Target, a Holliday junction resolvase from Bacillales: MKTILFEIMGEPVAQGRPRAGKTFTGKTVLYDPLKSRDFKQYVKLVASQNAPKELIKGPIYLFIDVYRSTPKVLQTKPKQALIENGELRPTSKPDVDNYVKGVKDGLNKIIWQDDSQVVELTVRKFYSLSPRVVVCIKY

Starting nanobody: QWQLVESGGGLVQAGGSLRLSCTASGFTDENRQMGWYRQTAGNEREWVAFIYGNGTTNYADSVKGRFTISRDNAKNTVYLQMNSLKPEDTAVYYCAALAAEDRGRSWGQGTPVTVSS

Modelled complex:
Amino acid sequence: MKTILFEIMGEPVAQGRPRAGKTFTGKTVLYDPLKSRDFKQYVKLVASQNAPKELIKGPIYLFIDVYRSTPKVLQTKPKQALIENGELRPTSKPDVDNYVKGVKDGLNKIIWQDDSQVVELTVRKFYSLSPRVVVCIKY
Amino acid sequence: QWQLVESGGGLVQAGGSLRLSCTASGFTDENRQMGWYRQTAGNEREWVAFIYGNGTTNYADSVKGRFTISRDNAKNTVYLQMNSLKPEDTAVYYCAALAAEDRGRSWGQGTPVTVSS
């Protein structure tokens, strides 16, 4: 079984609610999206940097880990310890499945041939001071 | 068990250059994303550069045009060539790799870099 594994840095954007990339204060932002469309294009860019030589044609086992920015009220040492242990996780909108479409749309025709090849999908939602999406593709 | 070991840090004058190395041992997956971070006292680790599985690269804005990440797969080694160094580049530099088993980051011990004016 082969693995493609990479990070998409920047605030994850769920379907139907764009995140303003301009709230990032530094110049080290890998991603500056205002809309779901911009996030999808950025996913495509990072996916193309990790694409196999030939599109994958068989079954795909897809894992998506979403790391949302930690709200300020949770940025205390006890809360950060719980976050790092995976014991304090986002229970507010956006719903975890709403992140899937933007990521899959960015991988389709770049990593694999058709979305129907995805036979298993795992999506997890976390907080982090380093917001990002981690994509793992097993085939 | 696999490990990341950084080397090449030291003291250098502003405008100078250093080349950091990170050797991975105990794994052979050449497609693994690897990268460099740096940390100053009292602050969180800051992303510097990634090299992706297909060899393409991405950089933080603060280092674009000055730093170059590269990989030698025969040696399982990732390099960071740091040119035109500035005092604000002073930090402990850490190598990182994505771990396939938990999709987290694995870290080296760090190599200190000091840039004097």

The site spans several target strands, where hydrophobic L5, F6, F63 and V134 mix with charged E7, D65, R124 and R132, and a helical stretch carrying Y42, V46, Q49 and N50. The binder starts with CDR3 over the strands, CDR1 beside target E7 and CDR2 reaching the helix. Numbering runs sequentially along each chain, with no antibody scheme. All structures and outcomes here are computed, and none has been tested experimentally.

Trial 1 makes two binder mutations, N to Q at position 54 and A to R at position 99. The predicted consequence is greatly strengthened binding. In CDR2, N54 hydrogen-bonds to the backbone of target Q49, whereas the longer glutamine rests against target N50. In CDR3, residue 99 only grazes target L5 before and after, though neighbouring L98 now reaches target V134. Either mutation could be responsible, and both enter the working design.

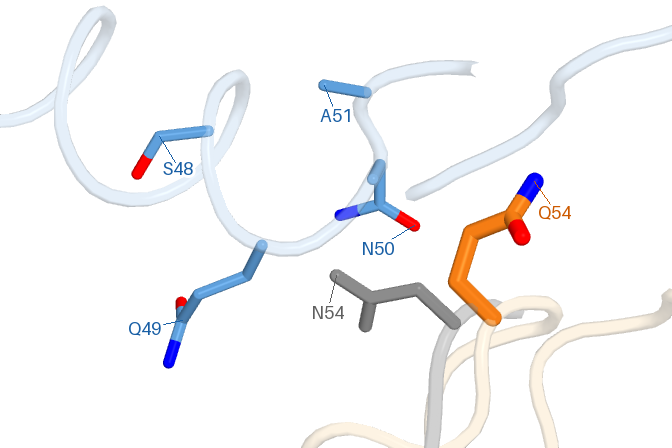
N to Q at position 54, with the old side chain gray, the new one orange, and target S48, Q49, N50 and A51 blue. Here and below, any dashes link polar atoms that lie close in one sampled model; the description keeps to bonds found in a majority of the models.

Trial 2 changes R to D at position 105, and the binder is now expected to bind far less readily. This CDR3 arginine forms a salt bridge with target E7 and a hydrogen bond with target S130. The variant cannot be placed reliably, but an acid facing that glutamate would plausibly turn attraction into repulsion. R105 stays.

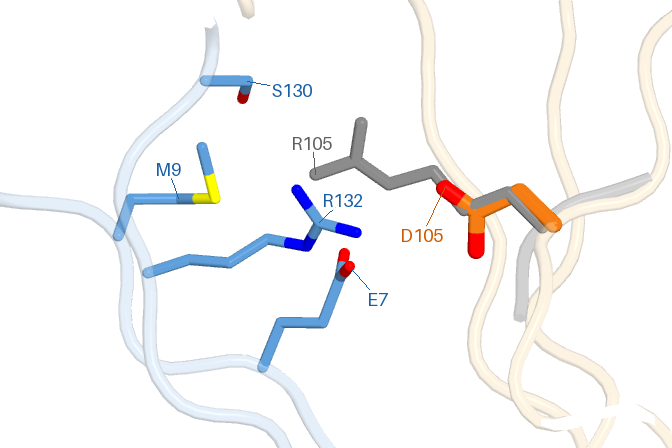
R to D at position 105, overlaid on the earlier pose, with target E7, M9, S130 and R132.

Trial 3 sets R to I at position 32 against the working design, and predicted binding is superior. The CDR1 arginine only brushes target L5, and isoleucine makes no lasting contact. Binder Q54 gains a hydrogen bond to the backbone of target N50, so any benefit looks indirect. I32 is kept.

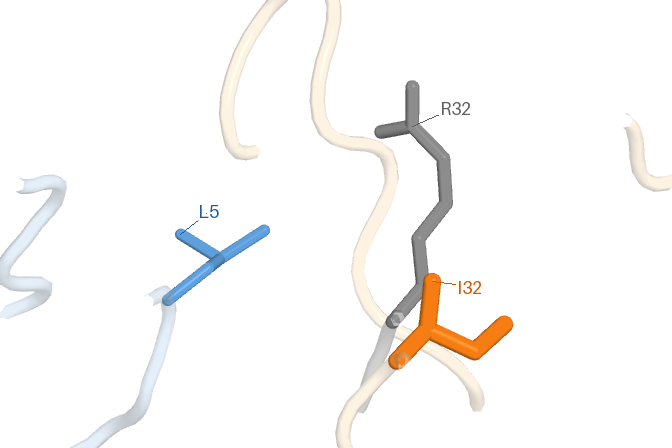
R to I at position 32, with target L5.

Trial 4 pairs T to N at position 56 with R to W at position 103. The computed result is weakened binding. In CDR2, asparagine keeps threonine's contacts with target Q49. In CDR3, tryptophan still covers target F63 and C136 and reaches L5, but gives up arginine's salt bridge to target D65 and its contact with V134. The missing charge is a reasonable suspect, though untested alone. Neither mutation is kept.

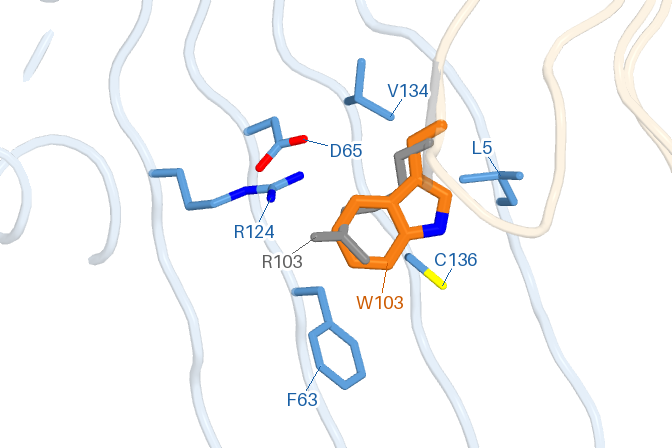
R to W at position 103, among target L5, F63, D65, R124, V134 and C136.

Trial 5 changes T to Q at position 56, and the binder is predicted to bind about as before. Glutamine still lies against target Q49 but loses the hydrogen bond to its backbone, which suggests that bond is worth little. The working design is unchanged.

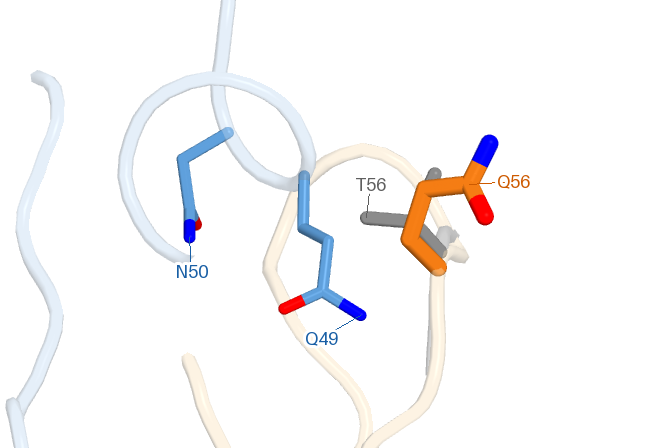
T to Q at position 56, beside target Q49 and N50.

Trial 6 combines Y to M at position 52 with L to W at position 98. Against the working design, modelled binding is far inferior. Y52 in CDR2 lies across target F6, V46, Q49 and N50, while L98 in CDR3 sits on target L5, F6 and E7. No trustworthy pose emerges for the variant. Losing the ring or crowding the strand could each explain this, and both mutations are dropped.

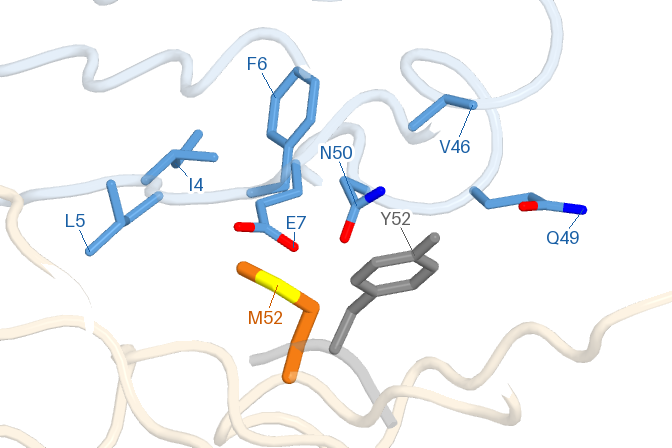
Y to M at position 52, with target residues including F6, V46, Q49 and N50.

Trial 7 takes Y to L at position 52 and R to Q at position 105, with sharply weakened binding as the predicted consequence. Leucine lacks tyrosine's broad face against the helix, and neutral glutamine cannot form the salt bridge to target E7. The binder's placement is too uncertain to read new contacts, and the pair is discarded.

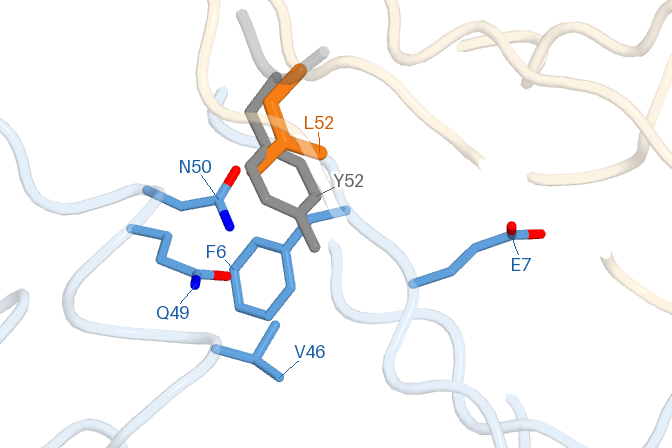
Y to L at position 52, with target F6, E7, V46, Q49 and N50.

Trial 8 introduces Q to Y at position 33 and D to G at position 102, and the binder is expected to engage much less readily. Q33 in CDR1 hydrogen-bonds to both the backbone and side chain of target E7, which a bulky ring is unlikely to reproduce. D102 only skims target D65 and R124, but glycine could loosen CDR3. Without a dependable pose, these remain guesses. Neither is kept.

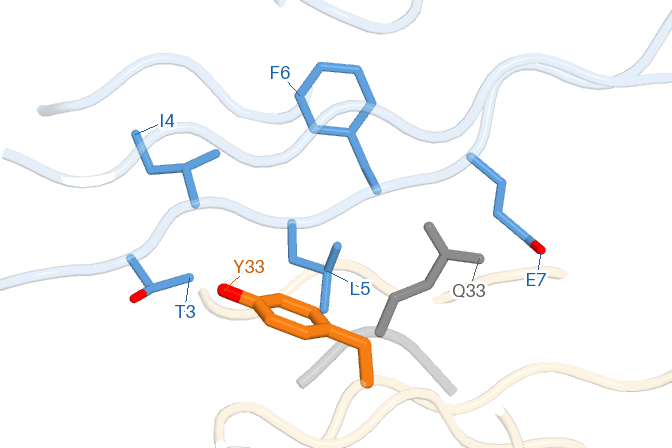
Q to Y at position 33, overlaid on the earlier pose, along target T3 through E7.

Trial 9 compares Q to M at position 33 plus R to E at position 105 with the working design, and predicted binding is far poorer. The new contacts cannot be resolved, but both original residues hold target E7. Methionine lacks the hydrogen-bonding amide, and glutamate brings a like charge. Both are rejected.

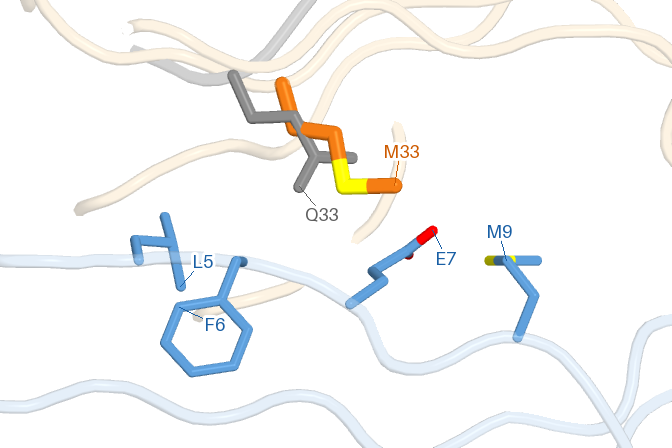
Q to M at position 33, with target L5, F6, E7 and M9.

Trial 10 makes L to N at position 98 and A to L at position 100. The modelled effect is weaker binding. N98 hydrogen-bonds to target E7 but loses leucine's contact with target F6, and L100 picks up target T3. Meanwhile, binder Q33, Q54 and T57 lose hydrogen bonds to target E7, N50 and Q49, respectively. The new contacts apparently fail to repay that wider disturbance, and the pair is dropped.

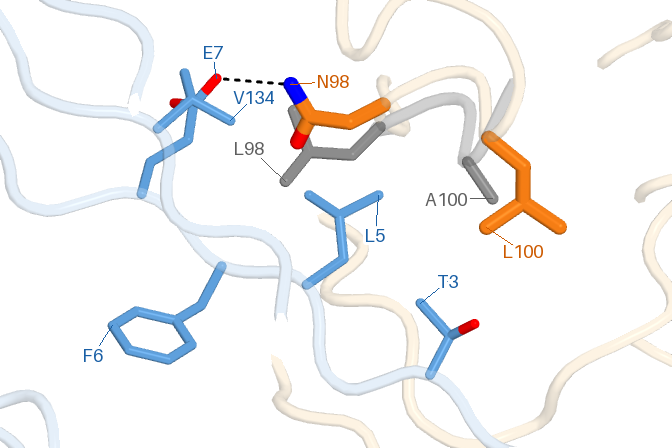
L to N at position 98 and A to L at position 100, with target T3, L5, F6, E7 and V134.

Trial 11 changes T to G at position 56, and the binder is now predicted to bind more readily. Glycine hardly meets target Q49, which threonine both touches and hydrogen-bonds, and binder Q54 loses its bonds to the backbone of target N50 and A51. The contacts do not explain the gain. Perhaps glycine lets CDR2 turn with less strain. G56 joins the working design.

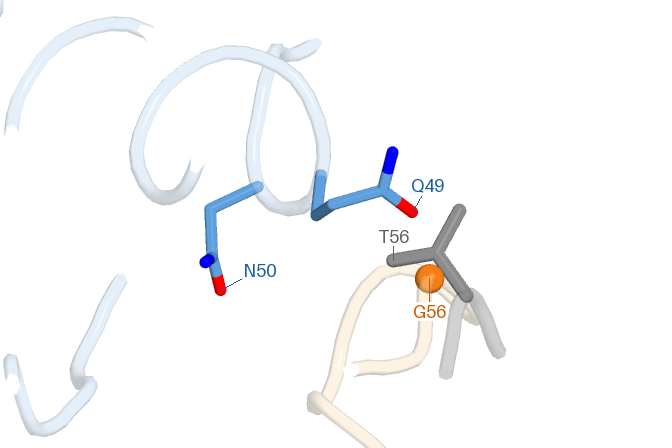
T to G at position 56, beside target Q49 and N50.

Trial 12 sets the reversion, I to R at position 32, against the working design, and computed binding is about equal. Neither residue holds a steady contact with the target, so isoleucine's earlier advantage may depend on the surrounding sequence. I32 stays.

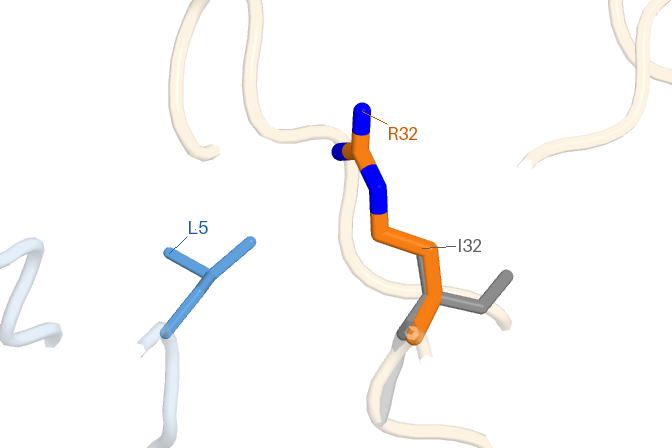
I to R at position 32, with target L5.

Trial 13 makes D to P at position 102, and the predicted consequence is greatly weakened binding. Aspartate only grazes target R124, and proline has no stable contact. However, binder L98 and R103 both come away from target V134, while binder E101 gains a salt bridge to target K138. Proline's constrained backbone probably reshapes CDR3. D102 is retained.

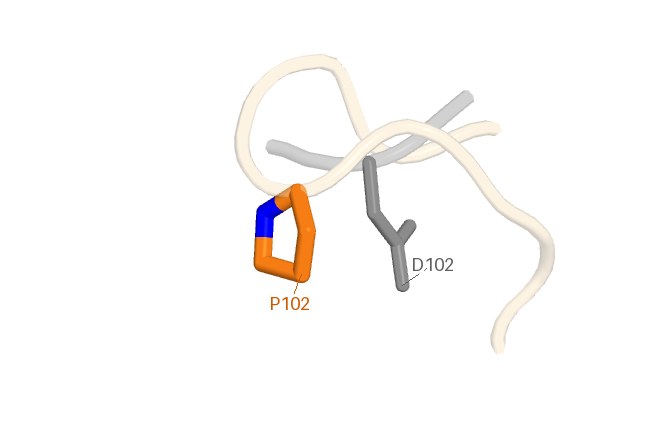
D to P at position 102, with no target residue near enough to draw.

Trial 14 brings T to D at position 57 and R to L at position 105, and the binder is expected to bind far less readily. Residue 57 in CDR2 bonds to target Q49 through its own backbone either way. L105 scarcely reaches target E7 and loses target S130 and R132, although binder Y52 gains a hydrogen bond to the E7 backbone. Trial 2 makes position 105 the likelier cause. Neither mutation is kept.

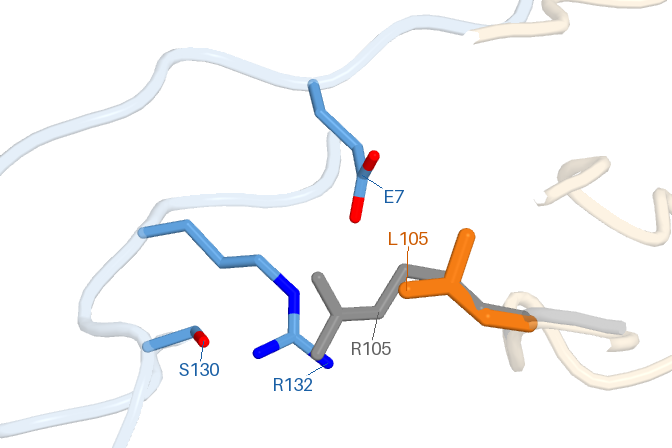
R to L at position 105, with target E7, S130 and R132.

Trial 15 combines R to W at position 103 with R to Y at position 105. Beside the working design, predicted binding is inferior. Tryptophan covers the same hydrophobic patch as arginine, and the new tyrosine hydrogen-bonds to target E7, but the salt bridges to target D65 and E7 are gone. The retained contacts may explain why the loss is milder than in other trials altering position 105. Both arginines stay.

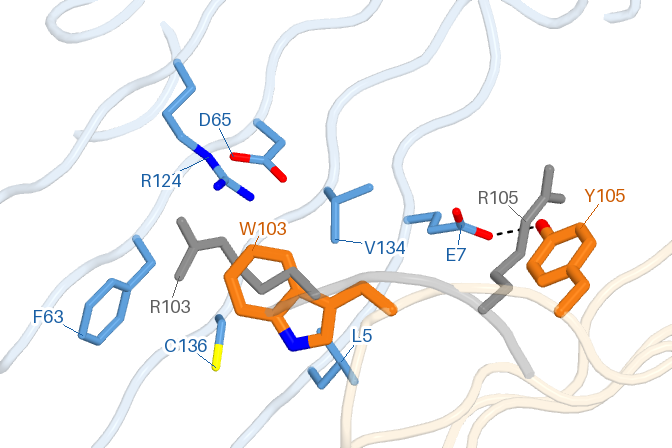
R to W at position 103 and R to Y at position 105, with target residues including E7, F63, D65 and V134.

Trial 16 makes L to G at position 98 and R to N at position 105. The computed consequence is much weaker binding. Glycine removes the side chain covering target L5, F6, E7 and V134, and asparagine has neither arginine's reach nor its charge. The variant has no reliable pose and is set aside.

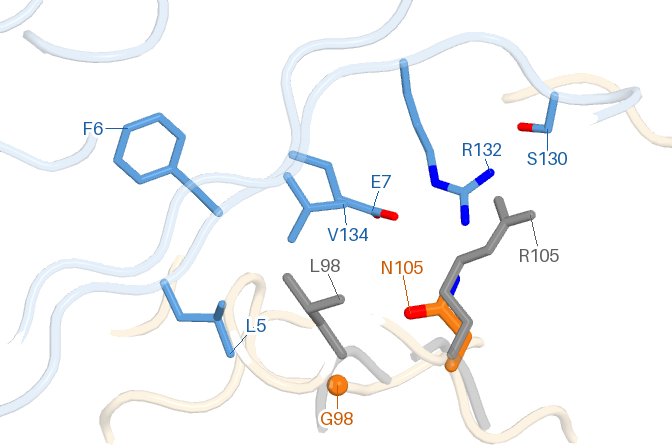
L to G at position 98 and R to N at position 105, overlaid on the earlier pose, with target L5, F6, E7, S130, R132 and V134.

Trial 17 changes D to V at position 29 and N to H at position 58, and the binder is predicted to bind more readily. Residue 29 in CDR1 makes no persistent contact in either form. In CDR2, histidine trades asparagine's hydrogen bond to target Y42 for packing against it, possibly a favorable meeting of rings. Binder Y52 and R103 stop packing against target V46 and D65, respectively. The credit cannot be divided, and both mutations are kept.

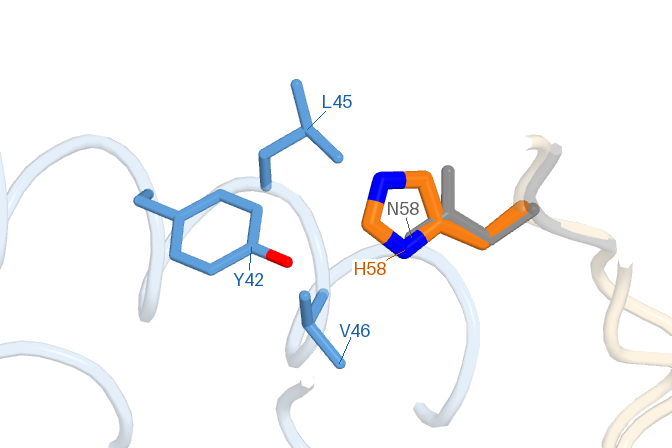
N to H at position 58, with target Y42, L45 and V46.

The best design overall carries V29, I32, Q54, G56, H58 and R99. Its interface is modelled with confidence, and its predicted binding is far better than the starting nanobody's.

Its sequence: QWQLVESGGGLVQAGGSLRLSCTASGFTVENIQMGWYRQTAGNEREWVAFIYGQGGTHYADSVKGRFTISRDNAKNTVYLQMNSLKPEDTAVYYCAALRAEDRGRSWGQGTPVTVSS

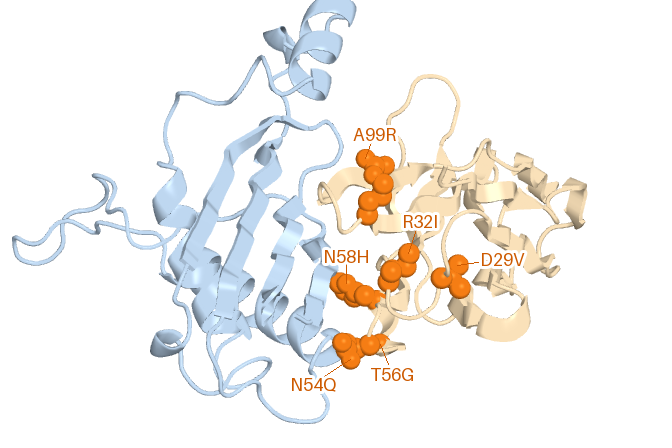
The whole final complex, with the target pale blue, the binder pale orange and side chains that differ from the start as orange spheres.

The predictions favor a binder that meets target E7 with both an amide at position 33 and an arginine at position 105. They also favor arginine at position 103, which lies across target F63, V134 and C136 while pairing with D65, a medium hydrophobic residue such as leucine at position 98, and tyrosine at position 52 between strand and helix. Of these, only position 105 is tested alone, so the other preferences are inferred from paired mutations. Binder W47 and F50 on target M9, and binder E44 on target L129, add packing but are never varied.

Along the helix, the favored CDR2 has glycine at position 56, with glutamine at 54 against target N50 and histidine at 58 against target Y42, although those last two each arrive with a second mutation. The predictions argue against removing the positive charges facing the target's acids, placing an acid at position 105, or putting proline at position 102, where a residue with almost no contact still appears to matter for the shape of CDR3.